# Side-chain substitutions in a minibinder against a DUF6593 protein

The target is a DUF6593 domain-containing protein from Sphaerobolus stellatus.

Target sequence: METLYFVQHDQFSTSVVPALDSEDVLYNIESNIQSDGSRSTDILKTSEDAEKDGLQLASVSYFDWNDTVVKFGAKSFDLNAFLRRRNLYSNSRVFVGPDGQTYKWSIRGKGLELHQADSRELIVRSHPPKEGTLFSKQRHASLEIARKHVTDDSKMLDAIIITYCIMQHKLDERLQYRYP

Starting binder sequence: MPLSPAEEEREDFILLVADAVRYYRYLERKEPLTPEEQRLREEAIDIVTTATQNGYDVEEIAERARRAR

Folding the sequences together gives this model.
Amino acid sequence: METLYFVQHDQFSTSVVPALDSEDVLYNIESNIQSDGSRSTDILKTSEDAEKDGLQLASVSYFDWNDTVVKFGAKSFDLNAFLRRRNLYSNSRVFVGPDGQTYKWSIRGKGLELHQADSRELIVRSHPPKEGTLFSKQRHASLEIARKHVTDDSKMLDAIIITYCIMQHKLDERLQYRYP
Amino acid sequence: MPLSPAEEEREDFILLVADAVRYYRYLERKEPLTPEEQRLREEAIDIVTTATQNGYDVEEIAERARRAR
Repeated sequence: METLYFVQHDQFSTSVVPALDSEDVLYNIESNIQSDGSRSTDILKTSEDAEKDGLQLASVSYFDWNDTVVKFGAKSFDLNAFLRRRNLYSNSRVFVGPDGQTYKWSIRGKGLELHQADSRELIVRSHPPKEGTLFSKQRHASLEIARKHVTDDSKMLDAIIITYCIMQHKLDERLQYRYP
Repeated sequence: MPLSPAEEEREDFILLVADAVRYYRYLERKEPLTPEEQRLREEAIDIVTTATQNGYDVEEIAERARRAR
């Protein structure tokens, strides 16, 4: 397992780094309110060339009563087609990775876990942030990710980051409803 | 004040109902539905029906969930 860190407490306006003291930003996540009032989250991958602008991997638009829309370039997809639910009694969602395998996100306590659906291998475990106080240090949000997906398959890592952002948004919506 | 176990169970069911309403509205506009989507539609109907039969105000639940975003 290798760990990636979210630099900012707000996981929807932050950078993803391999170490908190690293200058190597892997992804930038930016959230904005659209002109129609909907929230949009853009996920950008940092260029191999440090002097070039990053590539926008995805843009996710969240609506009140309509399905979430995920854009990859010029193409748009309904979230429920991309990151589908198998039943309404759980908050689990599944997607097909770039390797053709099925992966399942599940809520585990206050965090999220990603498993390969067939083997049940743990692929990702998320760790929620903890607010700092005068007397205790902030804990940054982080993702523990299976090493093979960090070092060997950048397309799978991209999919992990995109789907995690969506799942974390949905988890936050659930928590806001319960504890407004 | 922290919720009691009974209050937490009630809030969990209310969240389920809210989610069922949201998913039903999504599927209502989608044609044709896959067999999996047809099953999910029926699950949503069952959840809403159960909530109504147990005295929950489904319209209020849906509106509260919308505002919590």

All structures and binding effects here are computed predictions that only experiments could confirm.

## Binder helices 3 and 1

Problem 1. Does the A65→I mutant bind the target more tightly or more loosely than the starting design?

Solution. Much more tightly, by prediction, so it becomes the current lead. On binder helix 3, both alanine and isoleucine rest against target Y177, but the larger, branched side chain probably covers the ring better. Neighbouring binder R64 also gains a hydrogen bond to Y177, while binder R22 loses one to the backbone of target F63.

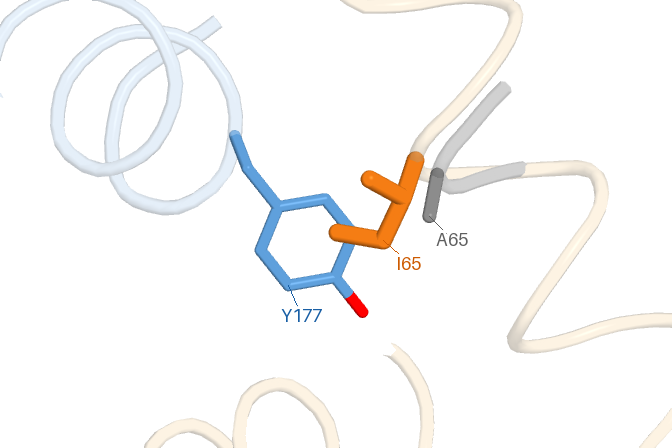
A65→I beside target Y177, with the old side chain gray, the new one orange and the target's residues blue. Throughout, dashed lines are the polar contacts of just the one model drawn; only those that persist from model to model count as bonds in the text.

Problem 2. If the current lead carried Y26→L, would its binding get stronger?

Solution. No, it is predicted to weaken greatly. On binder helix 1, Y26 lies against target D67, D78 and N80 and hydrogen-bonds to D78. Leucine touches only N66 and D67. This polar patch seems to need tyrosine's reach and hydroxyl, and new hydrogen bonds from binder Y23 do not compensate.

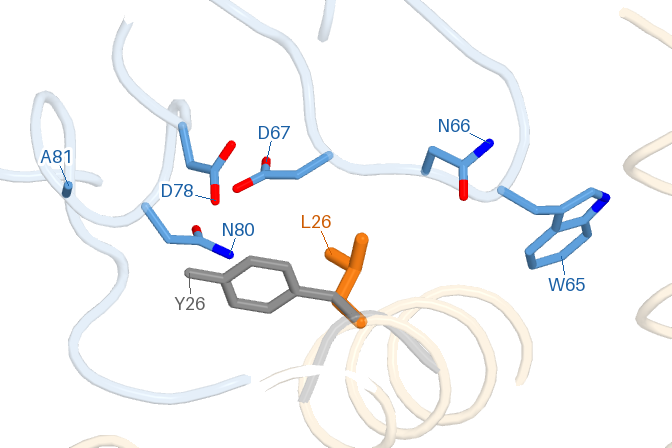
Y26→L among target W65, N66, D67, D78, N80 and A81.

Problem 3. Is the Y23→E mutant a poorer binder than the current lead?

Solution. Yes, a far poorer one in the model. Y23, also on helix 1, packs against target N80, R85 and L88. Glutamate hydrogen-bonds to N80 and still touches L88, but loses R85. A broad ring probably suits this site better than a charged group that is costly to remove from water.

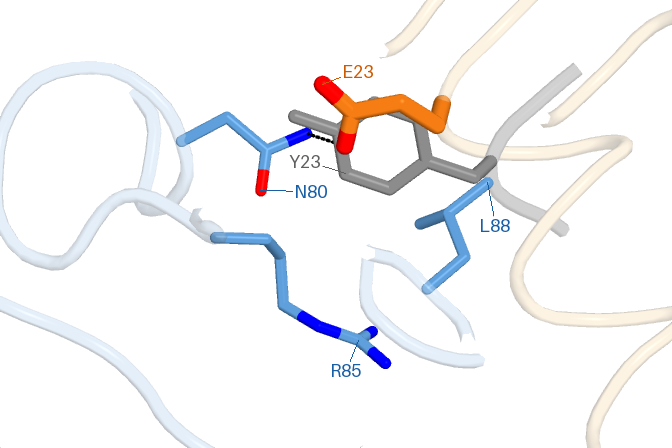
Y23→E with target N80, R85 and L88.

## The face toward target residues 84 to 89

Problem 4. Does the E36→D mutant lose or gain affinity relative to the current lead?

Solution. Neither, according to the prediction, and the lead is unchanged. E36 on binder helix 2 forms a salt bridge with target R84, whereas the shorter aspartate makes no lasting contact. The bridge apparently contributes little, as is common for ion pairs open to water.

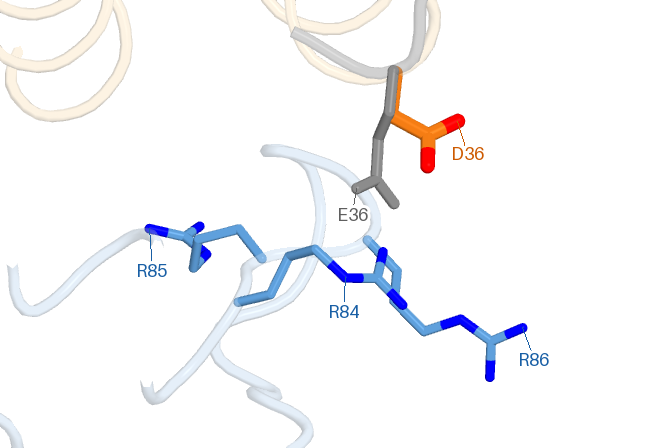
E36→D near target R84, R85 and R86.

Problem 5. Would a mutant with L16→M and Y23→I bind better or worse than the current lead?

Solution. Far worse, the model predicts. In the lead, these helix 1 residues cover a target loop, L16 against Y89 and Y23 against N80, R85 and L88. The mutant cannot be placed reliably, so its contacts are unknown. Losing the Y23 ring is a plausible cause, given Y23→E, but the methionine may also contribute.

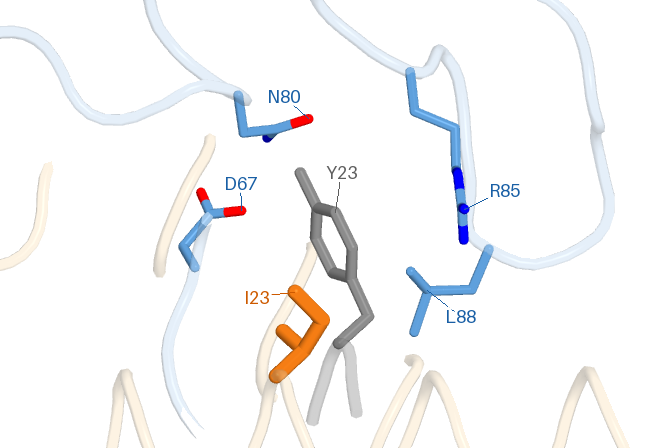
Y23→I with target D67, N80, R85 and L88.

Problem 6. Does a mutant with E36→L and L40→I hold the target more tightly or more loosely than the current lead?

Solution. It is expected to bind much more loosely. On helix 2, E36 pairs with target R84, and L40 sits against target N87 and L88. No dependable bound structure emerges for the mutant. Since E36→D gives up the salt bridge harmlessly, suspicion falls on an exposed leucine at 36 or the altered branching at 40, though their effects cannot be separated.

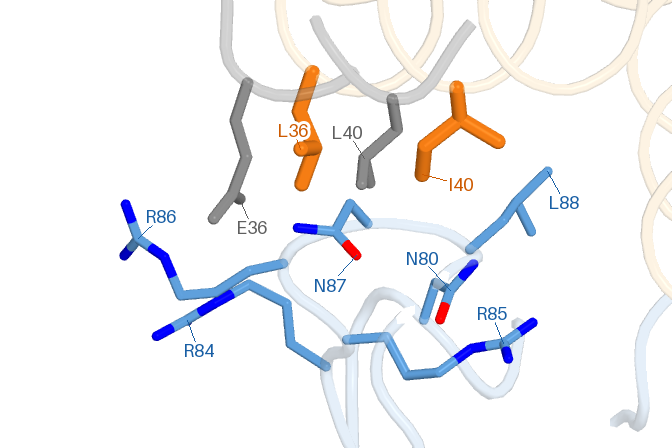
L40→I and E36→L beside target N80 and the loop from R84 to L88.

## The binder's tail and helical contacts

Problem 7. If the current lead carried A68→L, would its binding strengthen?

Solution. No, predicted binding stays about the same, and the substitution is not kept. In the binder's C-terminal tail, A68 makes a backbone hydrogen bond to target Q176, while leucine instead leans on target Y177. Binder R66 meanwhile loses its salt bridge to target D64, so gains and losses may cancel.

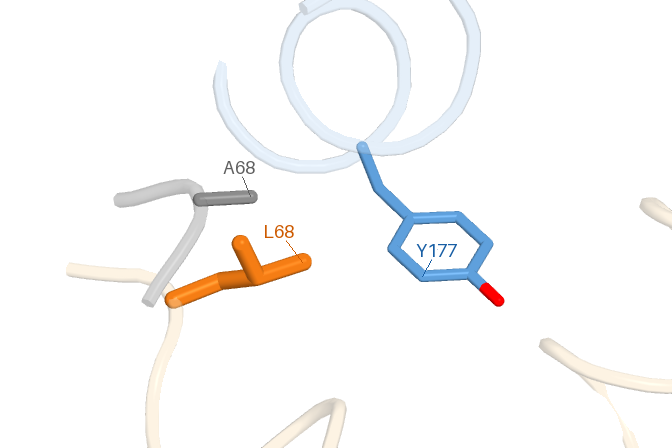
A68→L beside target Y177.

Problem 8. Is a mutant with L16→H and R29→P a poorer binder than the current lead?

Solution. Yes, it is computed to be far poorer. On helix 1, L16 packs against target Y89, while R29 only grazes target W65, N66 and D67. The mutant's position on the target is uncertain. Histidine makes a hydrophobic contact more polar and proline tends to disrupt helices, so either could be responsible.

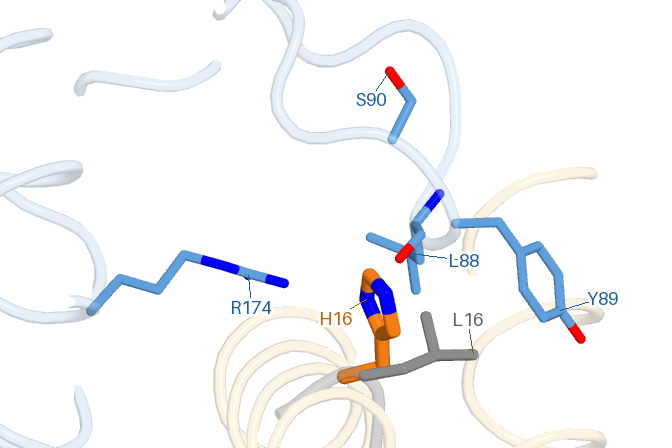
L16→H with target L88, Y89, S90 and R174.

Problem 9. Does a mutant with I47→F and R69→Y lose or gain affinity against the current lead?

Solution. It loses a great deal of predicted affinity. I47 on helix 2 nestles against target L88 and Y89, and R69 in the tail forms a salt bridge with target D64. The model finds no convincing arrangement for the mutant. Phenylalanine may crowd the loop, and tyrosine cannot replace the charge, but neither substitution is tested alone.

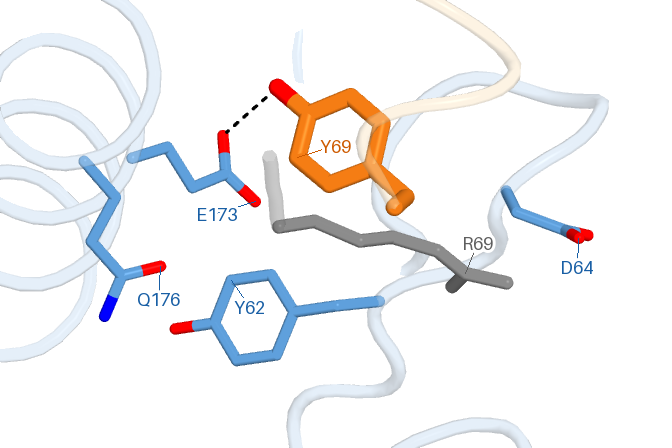
R69→Y with target Y62, D64, E173 and Q176.

Problem 10. Would the A62→D mutant bind better or worse than the current lead?

Solution. Neither; it is predicted to bind about as well, and the lead stands. A62 on helix 3 touches target W65, whereas aspartate has no stable partner. Binder R66 also lets go of target D64. These contacts appear to be dispensable.

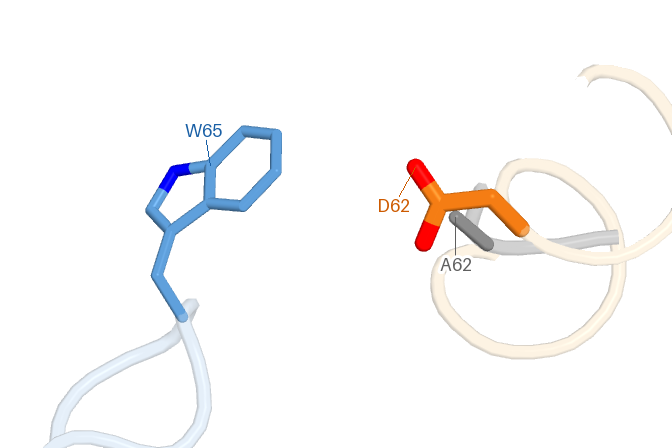
A62→D beside target W65.

Problem 11. Does the R64→F mutant bind more tightly or more loosely than the current lead?

Solution. Much more loosely, by prediction. R64 on helix 3 both lies against target Y177 and hydrogen-bonds to it. Phenylalanine leaves the model without a trustworthy complex. Arginine offers a flexible hydrocarbon stretch with a polar tip, a combination that a rigid, nonpolar ring probably cannot replace.

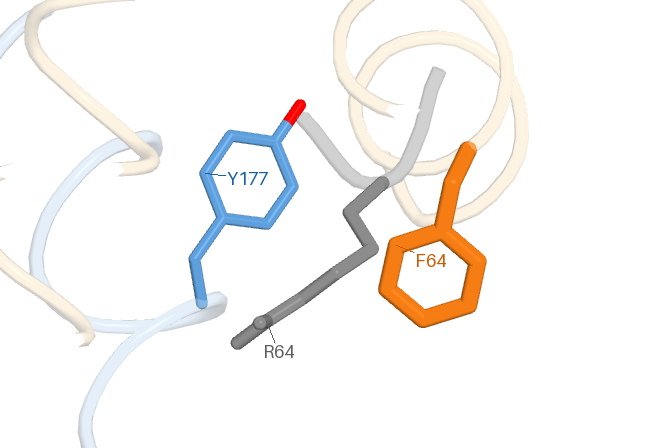
R64→F beside target Y177.

## Around target L88 and Y89

Problem 12. If the current lead carried L15→F and E43→Q, would its binding get stronger?

Solution. Yes, it is predicted to strengthen, and this mutant becomes the current lead. On helix 1, L15 touches target R174, Y177 and R178, while phenylalanine keeps R174 and Y177 and reaches W65 instead of R178. On helix 2, glutamine preserves E43's packing on target L88 and Y89 and its hydrogen bond to the L88 backbone. It also hydrogen-bonds to N87, which its amide, a donor as well as an acceptor, may make easier. Either substitution or both could explain the gain.

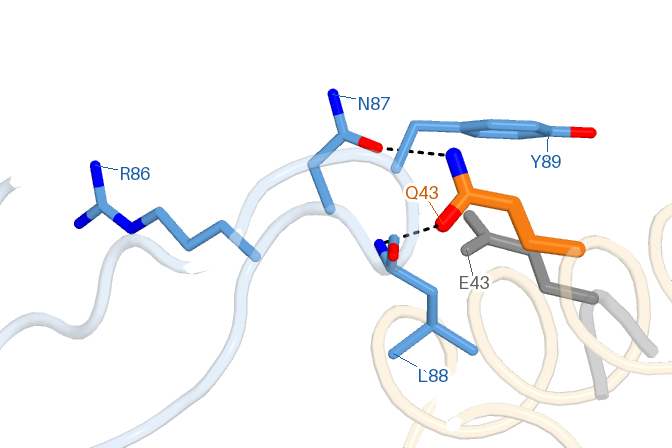
E43→Q with target R86, N87, L88 and Y89.

Problem 13. Is the Q43→L mutant a poorer binder than the current lead?

Solution. Yes, a much poorer one in the model. Leucine still rests on target L88 and Y89 but cannot make glutamine's hydrogen bonds to N87 and the L88 backbone. Both glutamate and glutamine bond to that backbone, which suggests that this position needs a polar tip despite its hydrophobic neighbours.

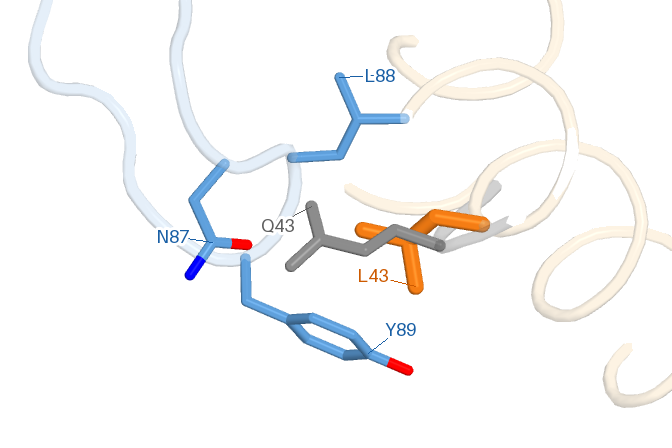
Q43→L with target N87, L88 and Y89.

Problem 14. Does the A44→Y mutant lose or gain affinity relative to the current lead?

Solution. The prediction shows neither gain nor loss, so alanine stays. At this helix 2 position, both side chains merely brush target L88, and the added ring seems to find no surface to cover. Binder Y26 loses its hydrogen bond to target D78 without evident cost, so that bond alone may not explain the value of Y26.

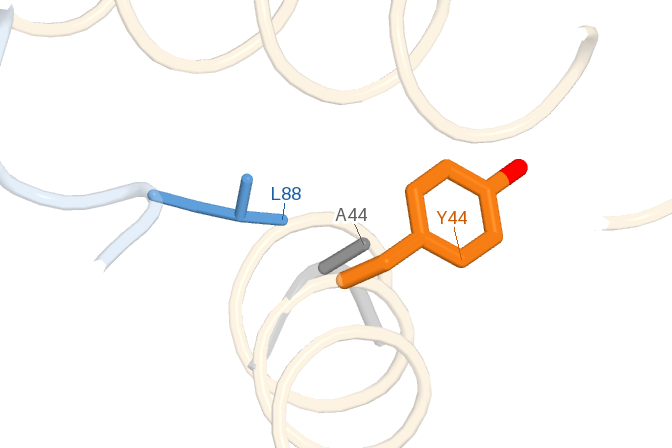
A44→Y near target L88.

## Around target Y177

Problem 15. With F15 and Q43 now in place, would the A68→L mutant bind better or worse than the current lead?

Solution. Better, the model predicts, and it becomes the current lead. Here A68 has no persistent contact, whereas leucine lies against target E173, Q176 and Y177. Binder A18 and the backbone of binder I61 also engage Y177. The same substitution was neutral earlier, so its value seems to depend on context: this time it gives up no hydrogen bond to Q176 and covers more of the target helix.

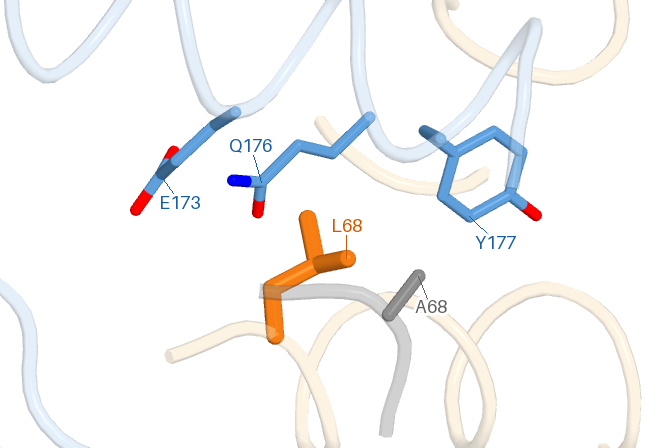
A68→L with target E173, Q176 and Y177, the old binder laid onto the new pose.

Problem 16. Does the R64→I mutant bind more tightly or more loosely than the current lead?

Solution. It is expected to bind more loosely. Isoleucine keeps contact with target Y177 but lacks arginine's hydrogen bond to that residue's backbone, and binder A18 and I61 lose their hold on Y177 too. Together with R64→F, this suggests that hydrophobic contact alone is insufficient here.

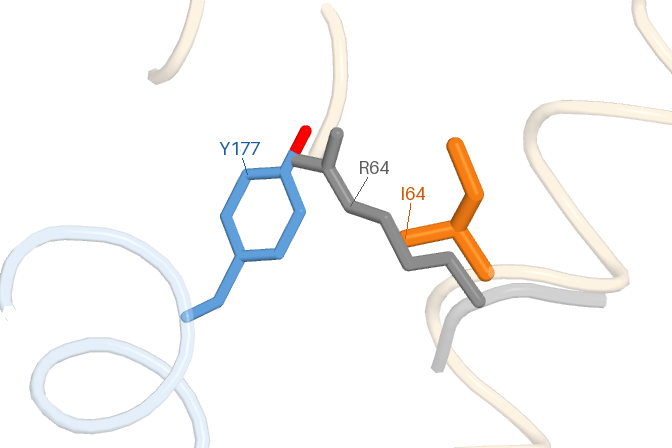
R64→I beside target Y177.

## Binder helices 2 and 1

Problem 17. If the current lead carried E42→Q, would its binding get stronger?

Solution. No, computed binding stays about the same, and the lead is retained. Neither side chain at this helix 2 position contacts the target consistently, which probably explains why removing the charge matters so little.

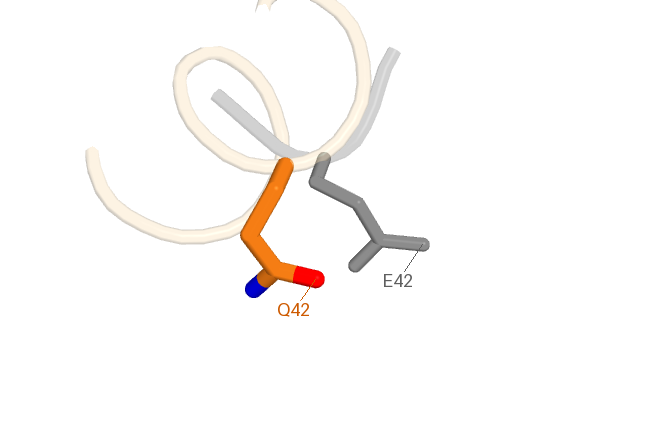
E42→Q, with no target residue close enough to be drawn.

Problem 18. With F15, Q43 and L68 present, is the Y26→L mutant a poorer binder than the current lead?

Solution. Yes, far poorer by prediction. Binder Y26 packs against target D78 and N80 and hydrogen-bonds to D78, while leucine only skims N66 and N80. Binder R39 also loses its hydrogen bond to the target R86 backbone. The improvements elsewhere apparently do not make up for the missing ring and hydroxyl.

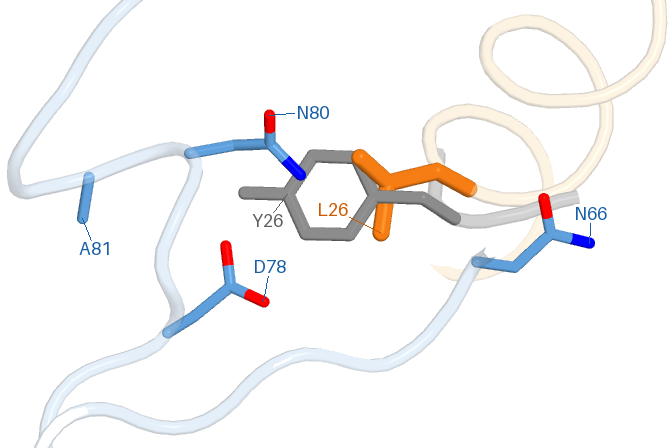
Y26→L with target N66, D78, N80 and A81.

## What this target wants from a binder

The best design carries L15→F, E43→Q, A65→I and A68→L. It is predicted to bind far better than the starting design, with a confidently modelled interface.

Final binder sequence: MPLSPAEEEREDFIFLVADAVRYYRYLERKEPLTPEEQRLREQAIDIVTTATQNGYDVEEIAERIRRLR

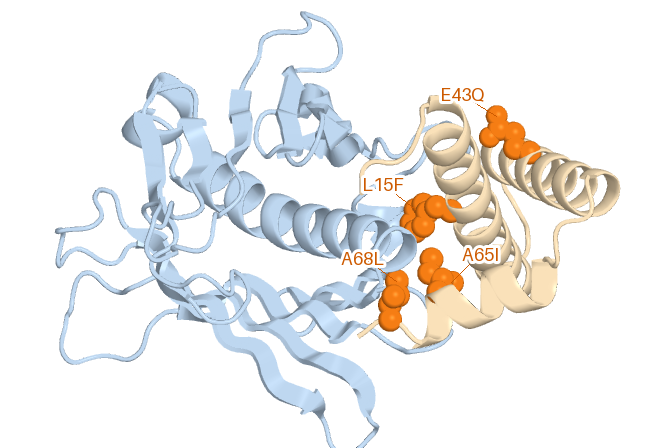
The whole final complex, with the target pale blue, the binder pale orange and the side chains that differ from the start as orange spheres.

The predictions favor surrounding target Y177 with hydrophobic side chains. Isoleucine at binder position 65 brings the largest gain, and leucine at 68 helps once F15 and Q43 are present. Binder I14, F15 and A18 complete the cluster. Position 64 does best with arginine, which can both pack and hydrogen-bond.

Along the target loop from R85 to Y89, the predictions favor mixed chemistry: a polar side chain at binder position 43 to bond to the backbone, with nonpolar L16, L40 and I47 against L88 and Y89. Those nonpolar residues were changed only in paired substitutions, so their individual needs are uncertain. Tyrosine is favored at 23, across target N80, R85 and L88, and at 26, against D78 and N80. Binder D12 and D19 pair with target arginines in the model, though neither was varied.

The substitutions to avoid, on these predictions, are those that replace either tyrosine with a smaller side chain or put a purely hydrophobic one at 43 or 64. The peripheral changes E36→D, E42→Q, A44→Y and A62→D are tolerated but bring no predicted benefit.